Mutating a minibinder against a fungal carbonic anhydrase

The starting design is a 73-residue helical minibinder that lays its N-terminal loop and three helices against a carbonic anhydrase from Marasmiineae. Every structure and every change in binding here comes from computation, not experiment.

Target: MSAHQDFTKHNETYAKERHRPNLPTPPSKKLLIVTCMDSRIDNFESLGLQLGEAHIIRNAGGCAKDALRSIVISQRLLGTREIALFHHTGCGLLTFTTPQLREKIKAELPPDDPNATKALNEIEFMEFNDLEESVRDDVKFLREHPLILKETSITGWLFRVEDGKVHAL

Starting design: SRRPANGTPEETAEGIAKSLRYIANTFVEFWEQNGGTDFEKTFEQLRGFLPIGFQIKTEAEIRAAVRARLREL

Folding the sequences together gives this model.
């Protein structure tokens, strides 16, 4: 059974009981979360956030470079001035190298497919060697980036999947 | 600590070693939490925690890295 087949039934309850239709577009805490797309992470409940309070950007690894377009829009158009950047324990980006992942994917492609090979080689997977340093590197990237507002408060964090606790760096 | 996407053979080897080291260190954390017993139970816990590593690396190389790390304890 496809997961989308349950969407409408659950959405009827959400729309009636949970949705808040008059929230302003700018996030009320002026806060932007950058974090991993890992399905074991619940940003709202784990951080005590309510609907409308923060922008949440999720990608593979919680990587700042991969979020830059969204960060610029968030700051320049929607007024965010605080960034909390999270990486997490058990992240897959700690467990492979780009050559290994390219080899795995290429083995799954049809032979002699130069368009697919070109597309694969254009992806930067952004894997990292060390969890804490990866957070520090991403925070530094944002602090030094010319398009990120200098007044921005930027903090780096670890989320532990093992126990759900966060740790400021 | 971000790995270059098109690194030299030496940089690639370093990345592989460090990714195996992370997996092995994670095993040791679980191993110690489990009282330093039952290798196979701990190994299955590791597989469930880091499934992407097991999709990319062979089980043999992960077992070797884990056992090497245990010898360091």
């Amino acid at each position: 059974m496809s997961a989308h087949q349950d969407f409408t039934k659950h959405n009827e309850t959400y729309a009636k009981e949970r949705h808040r239709p008059n929230l302003p577009t700018p996030p009320s805490k002026k806060l932007l979360i950058v974090t991993c797309m890992d399905s074991r992470i619940d940003n709202f409940e784990s951080l005590g956030l309510q609907l409308g309070e923060a922008h949440i950007i999720r990608n593979a690894g919680g990587c700042a470079k991969d979020a830059l377009r969204s960060i610029v829009i968030s700051q320049r158009l929607l007024g965010t001035r605080e960034i909390a950047l999270f990486h997490h324990t058990g992240c897959g980006l700690l467990t492979f190298t780009t050559p290994q992942l390219r080899e795995k994917i290429k083995a799954e492609l049809p032979p002699d497919d130069p368009n697919a090979t070109k597309a694969l080689n254009e992806i930067e997977f952004m894997e990292f060697n060390d969890l804490e340093e990866s957070v520090r590197d991403d925070v530094k990237f944002l602090r030094e980036h010319p398009l990120i507002l200098k007044e921005t408060s930027i903090t780096g964090w670890l989320f532990r999947v093992e126990d759900g606790k966060v740790h400021a760096l | 600590s971000r790995r270059p996407a098109n690194g030299t053979p030496e940089e690639t080897a370093e990345g592989i070693a460090k990714s195996l080291r992370y997996i092995a260190n994670t095993f040791v954390e679980f191993w110690e939490q489990n009282g330093g017993t039952d290798f196979e139970k701990t190994f299955e816990q590791l597989r469930g925690f880091l499934p992407i590593g097991f999709q990319i690396k062979t089980e043999a190389e992960i077992r070797a890295a884990v056992r090497a790390r245990l010898r360091e304890l």

The binder's first residues run alongside the target loop from M126 to D130. Helix 1 crosses target G90 to T95 and reaches R160, the end of helix 2 rests near target T89 and V161, and helix 3 meets target F96 to K104. Each trial mutates the working design, the best so far.

Problem 1. How do R3->T and S19->Y together compare with the working design in predicted affinity?

Solution. They fall far short. Binder R3, in the N-terminal loop, hydrogen bonds to target N129 and the backbones of F96 and F128, while S19 in helix 1 sits against target T95. Threonine probably lacks arginine's reach, and tyrosine may be too bulky. The variant has no reliable placement, and either mutation could be responsible.

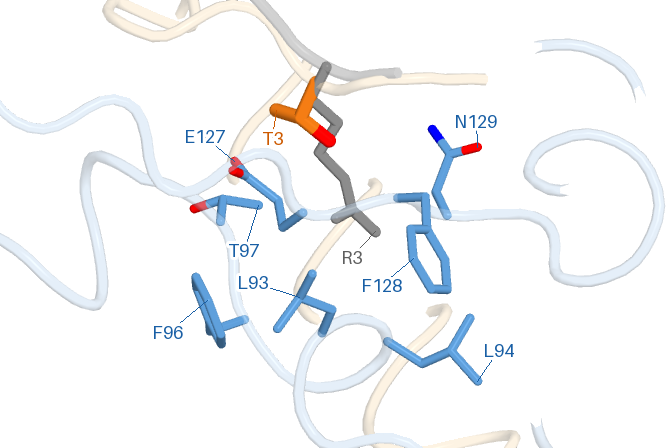
R3->T near target F96, F128 and N129, with the old side chain gray, the new one orange and target residues blue. Only one of the repeated predictions is pictured each time, with dashes for its possible hydrogen bonds; the text counts only contacts that most of the models share.

Problem 2. Good or bad for predicted binding: A5->T with Y22->M?

Solution. Very bad. Binder A5, in the loop, touches target T98. Y22, in helix 1, lies against target L94 and hydrogen bonds to the backbone of G90. Methionine offers neither ring nor hydroxyl, a plausible cost, though the added bulk at position 5 may also matter.

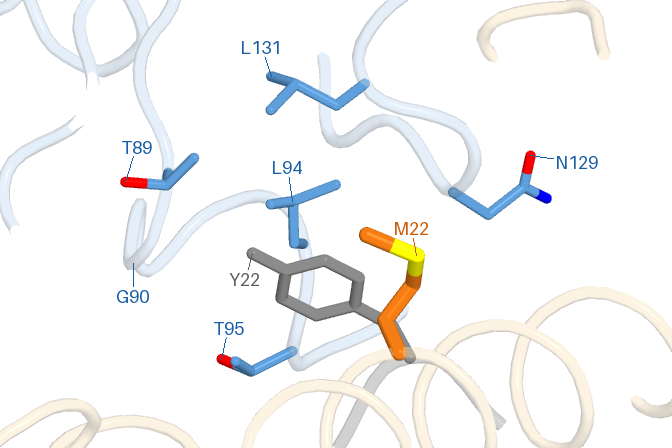
Y22->M near target G90, L94 and T95.

Problem 3. Is Y22->F predicted to be tolerated without loss of affinity?

Solution. No, the loss is large. Phenylalanine keeps the ring and removes only the hydroxyl, yet the binder no longer settles convincingly on the target. This suggests that the hydrogen bond to target G90 is an anchor.

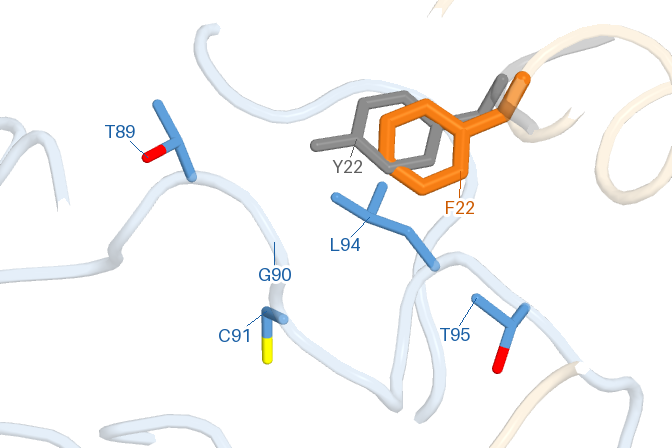
Y22->F near target G90, C91 and L94.

Problem 4. Is modelled binding enhanced by R3->L with L50->D?

Solution. No, it is greatly diminished. Leucine cannot make binder R3's side-chain hydrogen bonds. L50, in the loop after helix 2, covers target G90 and T95, where aspartate would probably bury a charge. With the complex unresolved, the two costs cannot be separated.

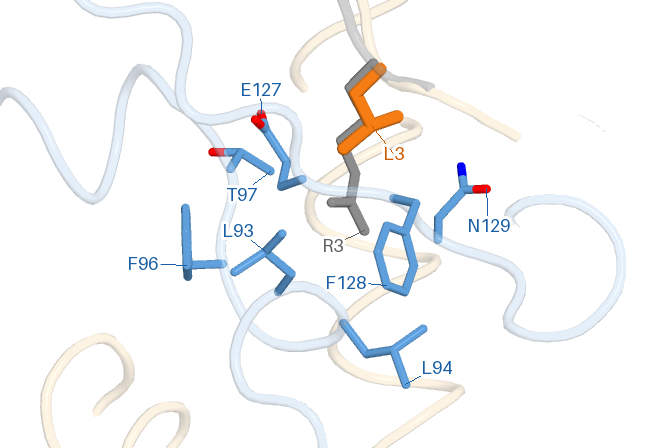
R3->L near target F96, E127 and N129.

Problem 5. How does R2->N compare in predicted affinity?

Solution. It matches the working design closely and is not adopted. Binder R2 forms a salt bridge with target D138, leans on M126 and hydrogen bonds to its backbone. Asparagine only grazes this area, so arginine's interactions apparently bring little net gain.

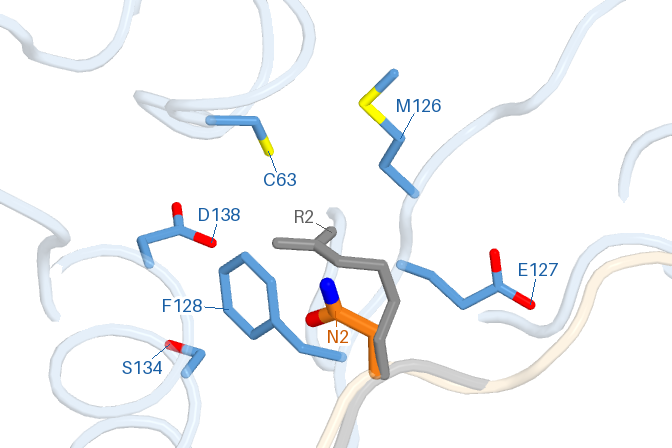
R2->N near target M126, F128 and D138.

Problem 6. Are S1->Y and L50->N good or bad for computed binding?

Solution. Bad. Binder S1 hydrogen bonds with target N129, D130 and D137, whereas tyrosine finds no lasting partner. N50 gains hydrogen bonds to the backbones of target G90 and C91 but leaves T95, and binder E29 loses its salt bridge to target R160. The new bonds seem not to repay these losses.

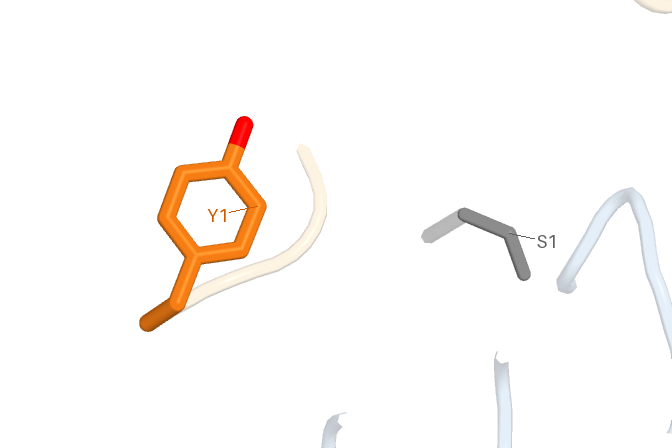
S1->Y, with the old binder laid onto the new pose and no target residue near enough to draw.

Problem 7. Does predicted affinity survive G53->R with K57->Y?

Solution. No, it drops steeply. Binder G53, in helix 3, comes close enough for its backbone to hydrogen bond to target T95, so arginine may not fit. K57, just past that helix, hydrogen bonds to target Q100. No dependable complex emerges to show which mutation does the harm.

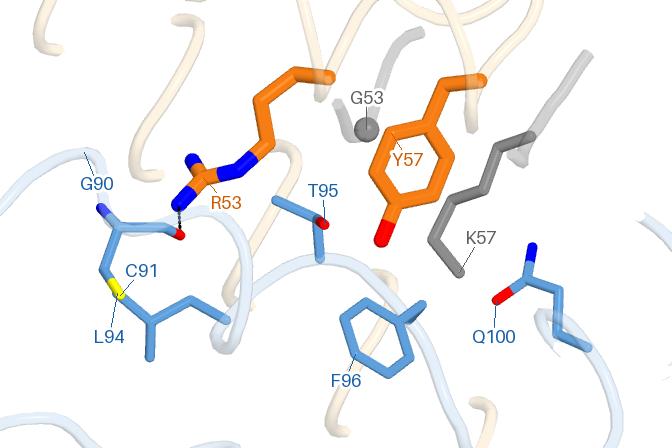
G53->R and K57->Y near target T95, F96 and Q100.

Problem 8. Do R2->F and F49->M enhance predicted binding?

Solution. No, they diminish it severely. Binder F49, at the end of helix 2, spreads over target T89, G90, V161 and E162, and flexible methionine may fill that space poorly. Phenylalanine at position 2 cannot pair with target D138, although trial 5 suggests that salt bridge is dispensable. Suspicion leans toward position 49, without proof.

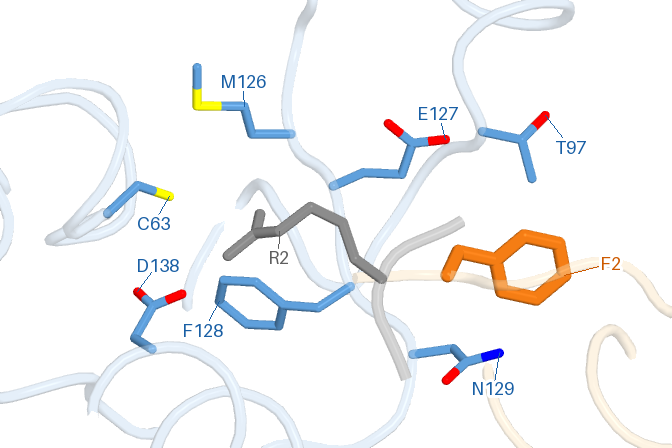
R2->F near target M126, F128 and D138.

Problem 9. How does the variant with R2->Y and V66->I compare in predicted affinity?

Solution. It outperforms the working design and replaces it. Binder Y2 nestles against target C63, M126 and F128 and hydrogen bonds to D138, and binder R3 now also lies against F128. A ring with a polar tip suits this hydrophobic patch edged by an acid. Position 66, in helix 4, stays clear of the target, so tyrosine is the likelier contributor, though it is not tested alone.

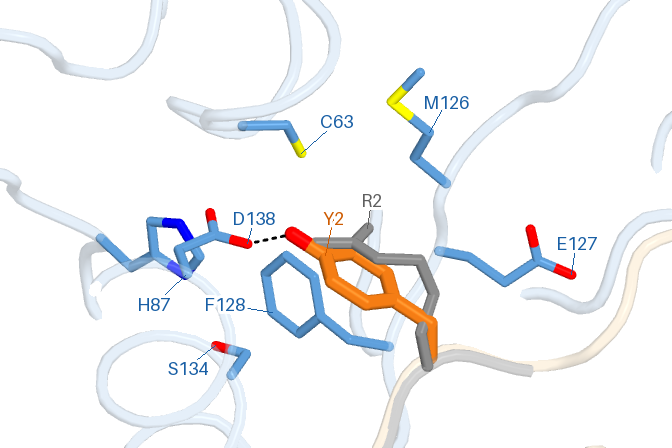
R2->Y near target C63, M126, F128 and D138.

Problem 10. Good or bad for modelled binding: E29->A with K57->R?

Solution. Very bad. Alanine removes helix 1's salt bridge to target R160, although it also relieves a like-charge approach to target E162. Arginine could in principle keep binder K57's hydrogen bond to target Q100. The salt bridge is thus the more obvious suspect, but the variant's placement is too uncertain to confirm it.

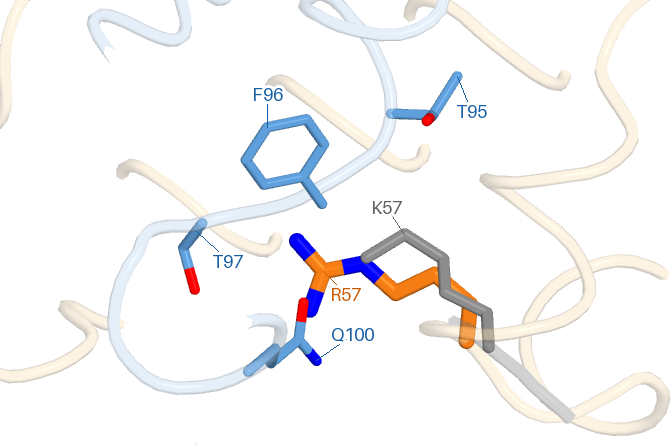
K57->R near target T95 and Q100.

Problem 11. Are S1->K and Y22->D predicted to be tolerated?

Solution. No, the expected loss of affinity is large. Lysine replaces a small serine that now hydrogen bonds to target S134 and D137. Aspartate at binder position 22 cannot cover target L94 or donate a hydrogen bond to G90. Given trial 3, losing the tyrosine could alone explain the result.

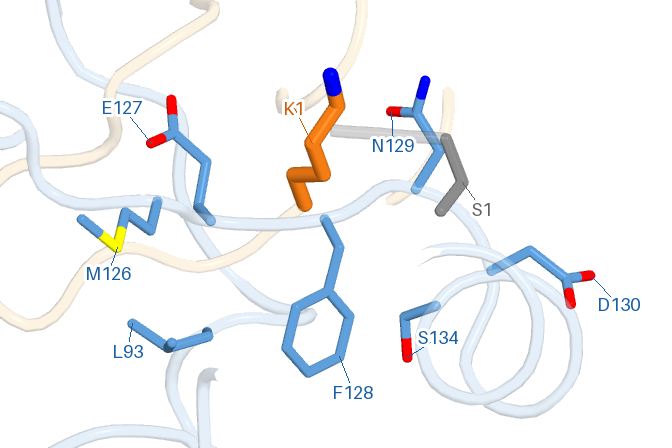
S1->K near target N129, D130 and S134, with the variant laid onto the earlier design's pose.

Problem 12. Is predicted binding enhanced by S19->V?

Solution. No, it is sharply diminished, and no trustworthy complex forms. Binder S19 sits close against target T95. Valine is branched and lacks a hydroxyl, so the site probably needs something small, polar or both, which also fits trial 1.

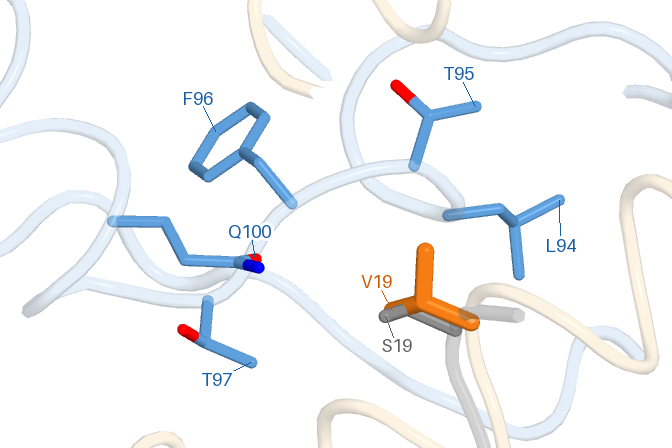
S19->V near target L94, T95 and F96.

Problem 13. How does K57->F compare in predicted affinity?

Solution. It outperforms the working design and is carried forward. The ring rests on target Q100, replacing lysine's hydrogen bond. Binder S19 gains hydrogen bonds to the backbones of target L94 and F96, and binder Q55 meets target K104. Meanwhile binder R3 loses contact with target L93 and T97, and L50 with T95. The benefit may therefore come partly from a reseated interface. It also hints that the partner mutations drove trials 7 and 10, though tyrosine and arginine need not behave like phenylalanine.

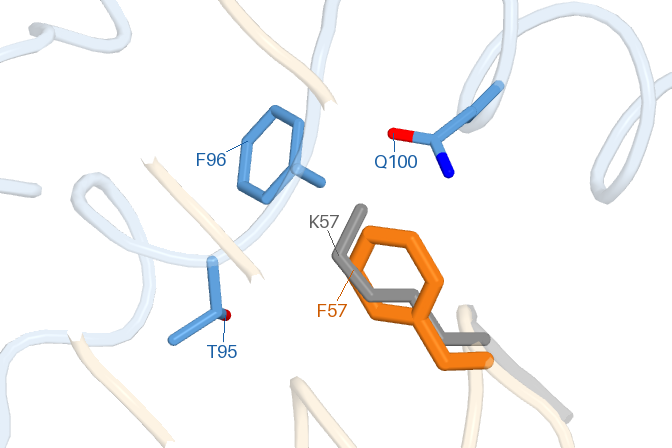
K57->F near target F96 and Q100.

Problem 14. Are G7->P and G48->Q good or bad for computed binding?

Solution. Good, and both join the working design. Binder G7 has no lasting target contact, but proline lies against target P99 and may also stiffen the N-terminal loop. Position 48, in helix 2, only brushes target R40 before and after. The contacts point toward proline, but neither mutation is isolated.

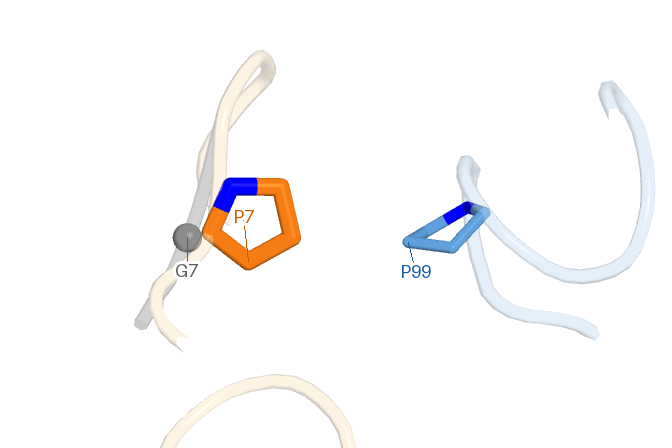
G7->P beside target P99.

Problem 15. Is Y2->N with K18->V tolerated without loss of predicted affinity?

Solution. No, affinity is expected to fall. Asparagine gives up tyrosine's fit against target C63 and its hydrogen bond to D138, and binder R3 stops lying against target F128. In helix 1, V18 still touches target N129, as lysine does. The result agrees with trial 9 in favoring tyrosine, though valine may share the cost.

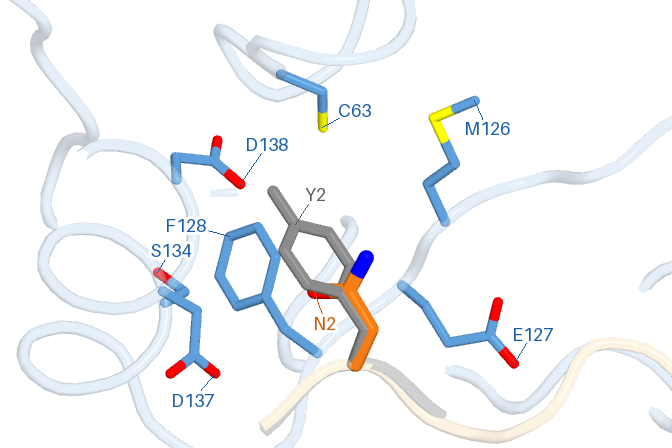
Y2->N near target C63, M126, F128 and D138.

The best design overall comes from trial 14. It carries R2->Y, G7->P, G48->Q, K57->F and V66->I, and is predicted to bind far better than the start, with a confidently modelled interface.

Final design: SYRPANPTPEETAEGIAKSLRYIANTFVEFWEQNGGTDFEKTFEQLRQFLPIGFQIFTEAEIRAAIRARLREL

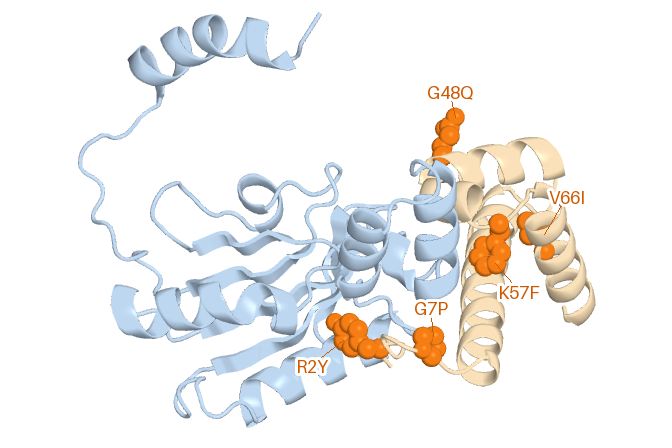
The final complex, with the target pale blue, the binder pale orange and side chains that differ from the start as orange spheres.

What does this target want? The predictions favor hydrogen bonds to its loop backbone, supported by aromatic packing. The clearest evidence is for binder Y22 reaching target G90, a small polar S19 beside target L94 to F96, and F57 on target Q100. Paired mutations support Y2 between target M126, F128 and D138, and P7 on target P99.

More tentatively, the predictions favor keeping the binder's small S1, long hydrogen-bonding R3, acidic E29 opposite target R160, aromatic F49, hydrophobic L50 and compact G53. They argue against removing the hydroxyl at position 22 or enlarging position 19 and, less firmly, against putting charge or bulk where the binder lies closest to target G90 and T95.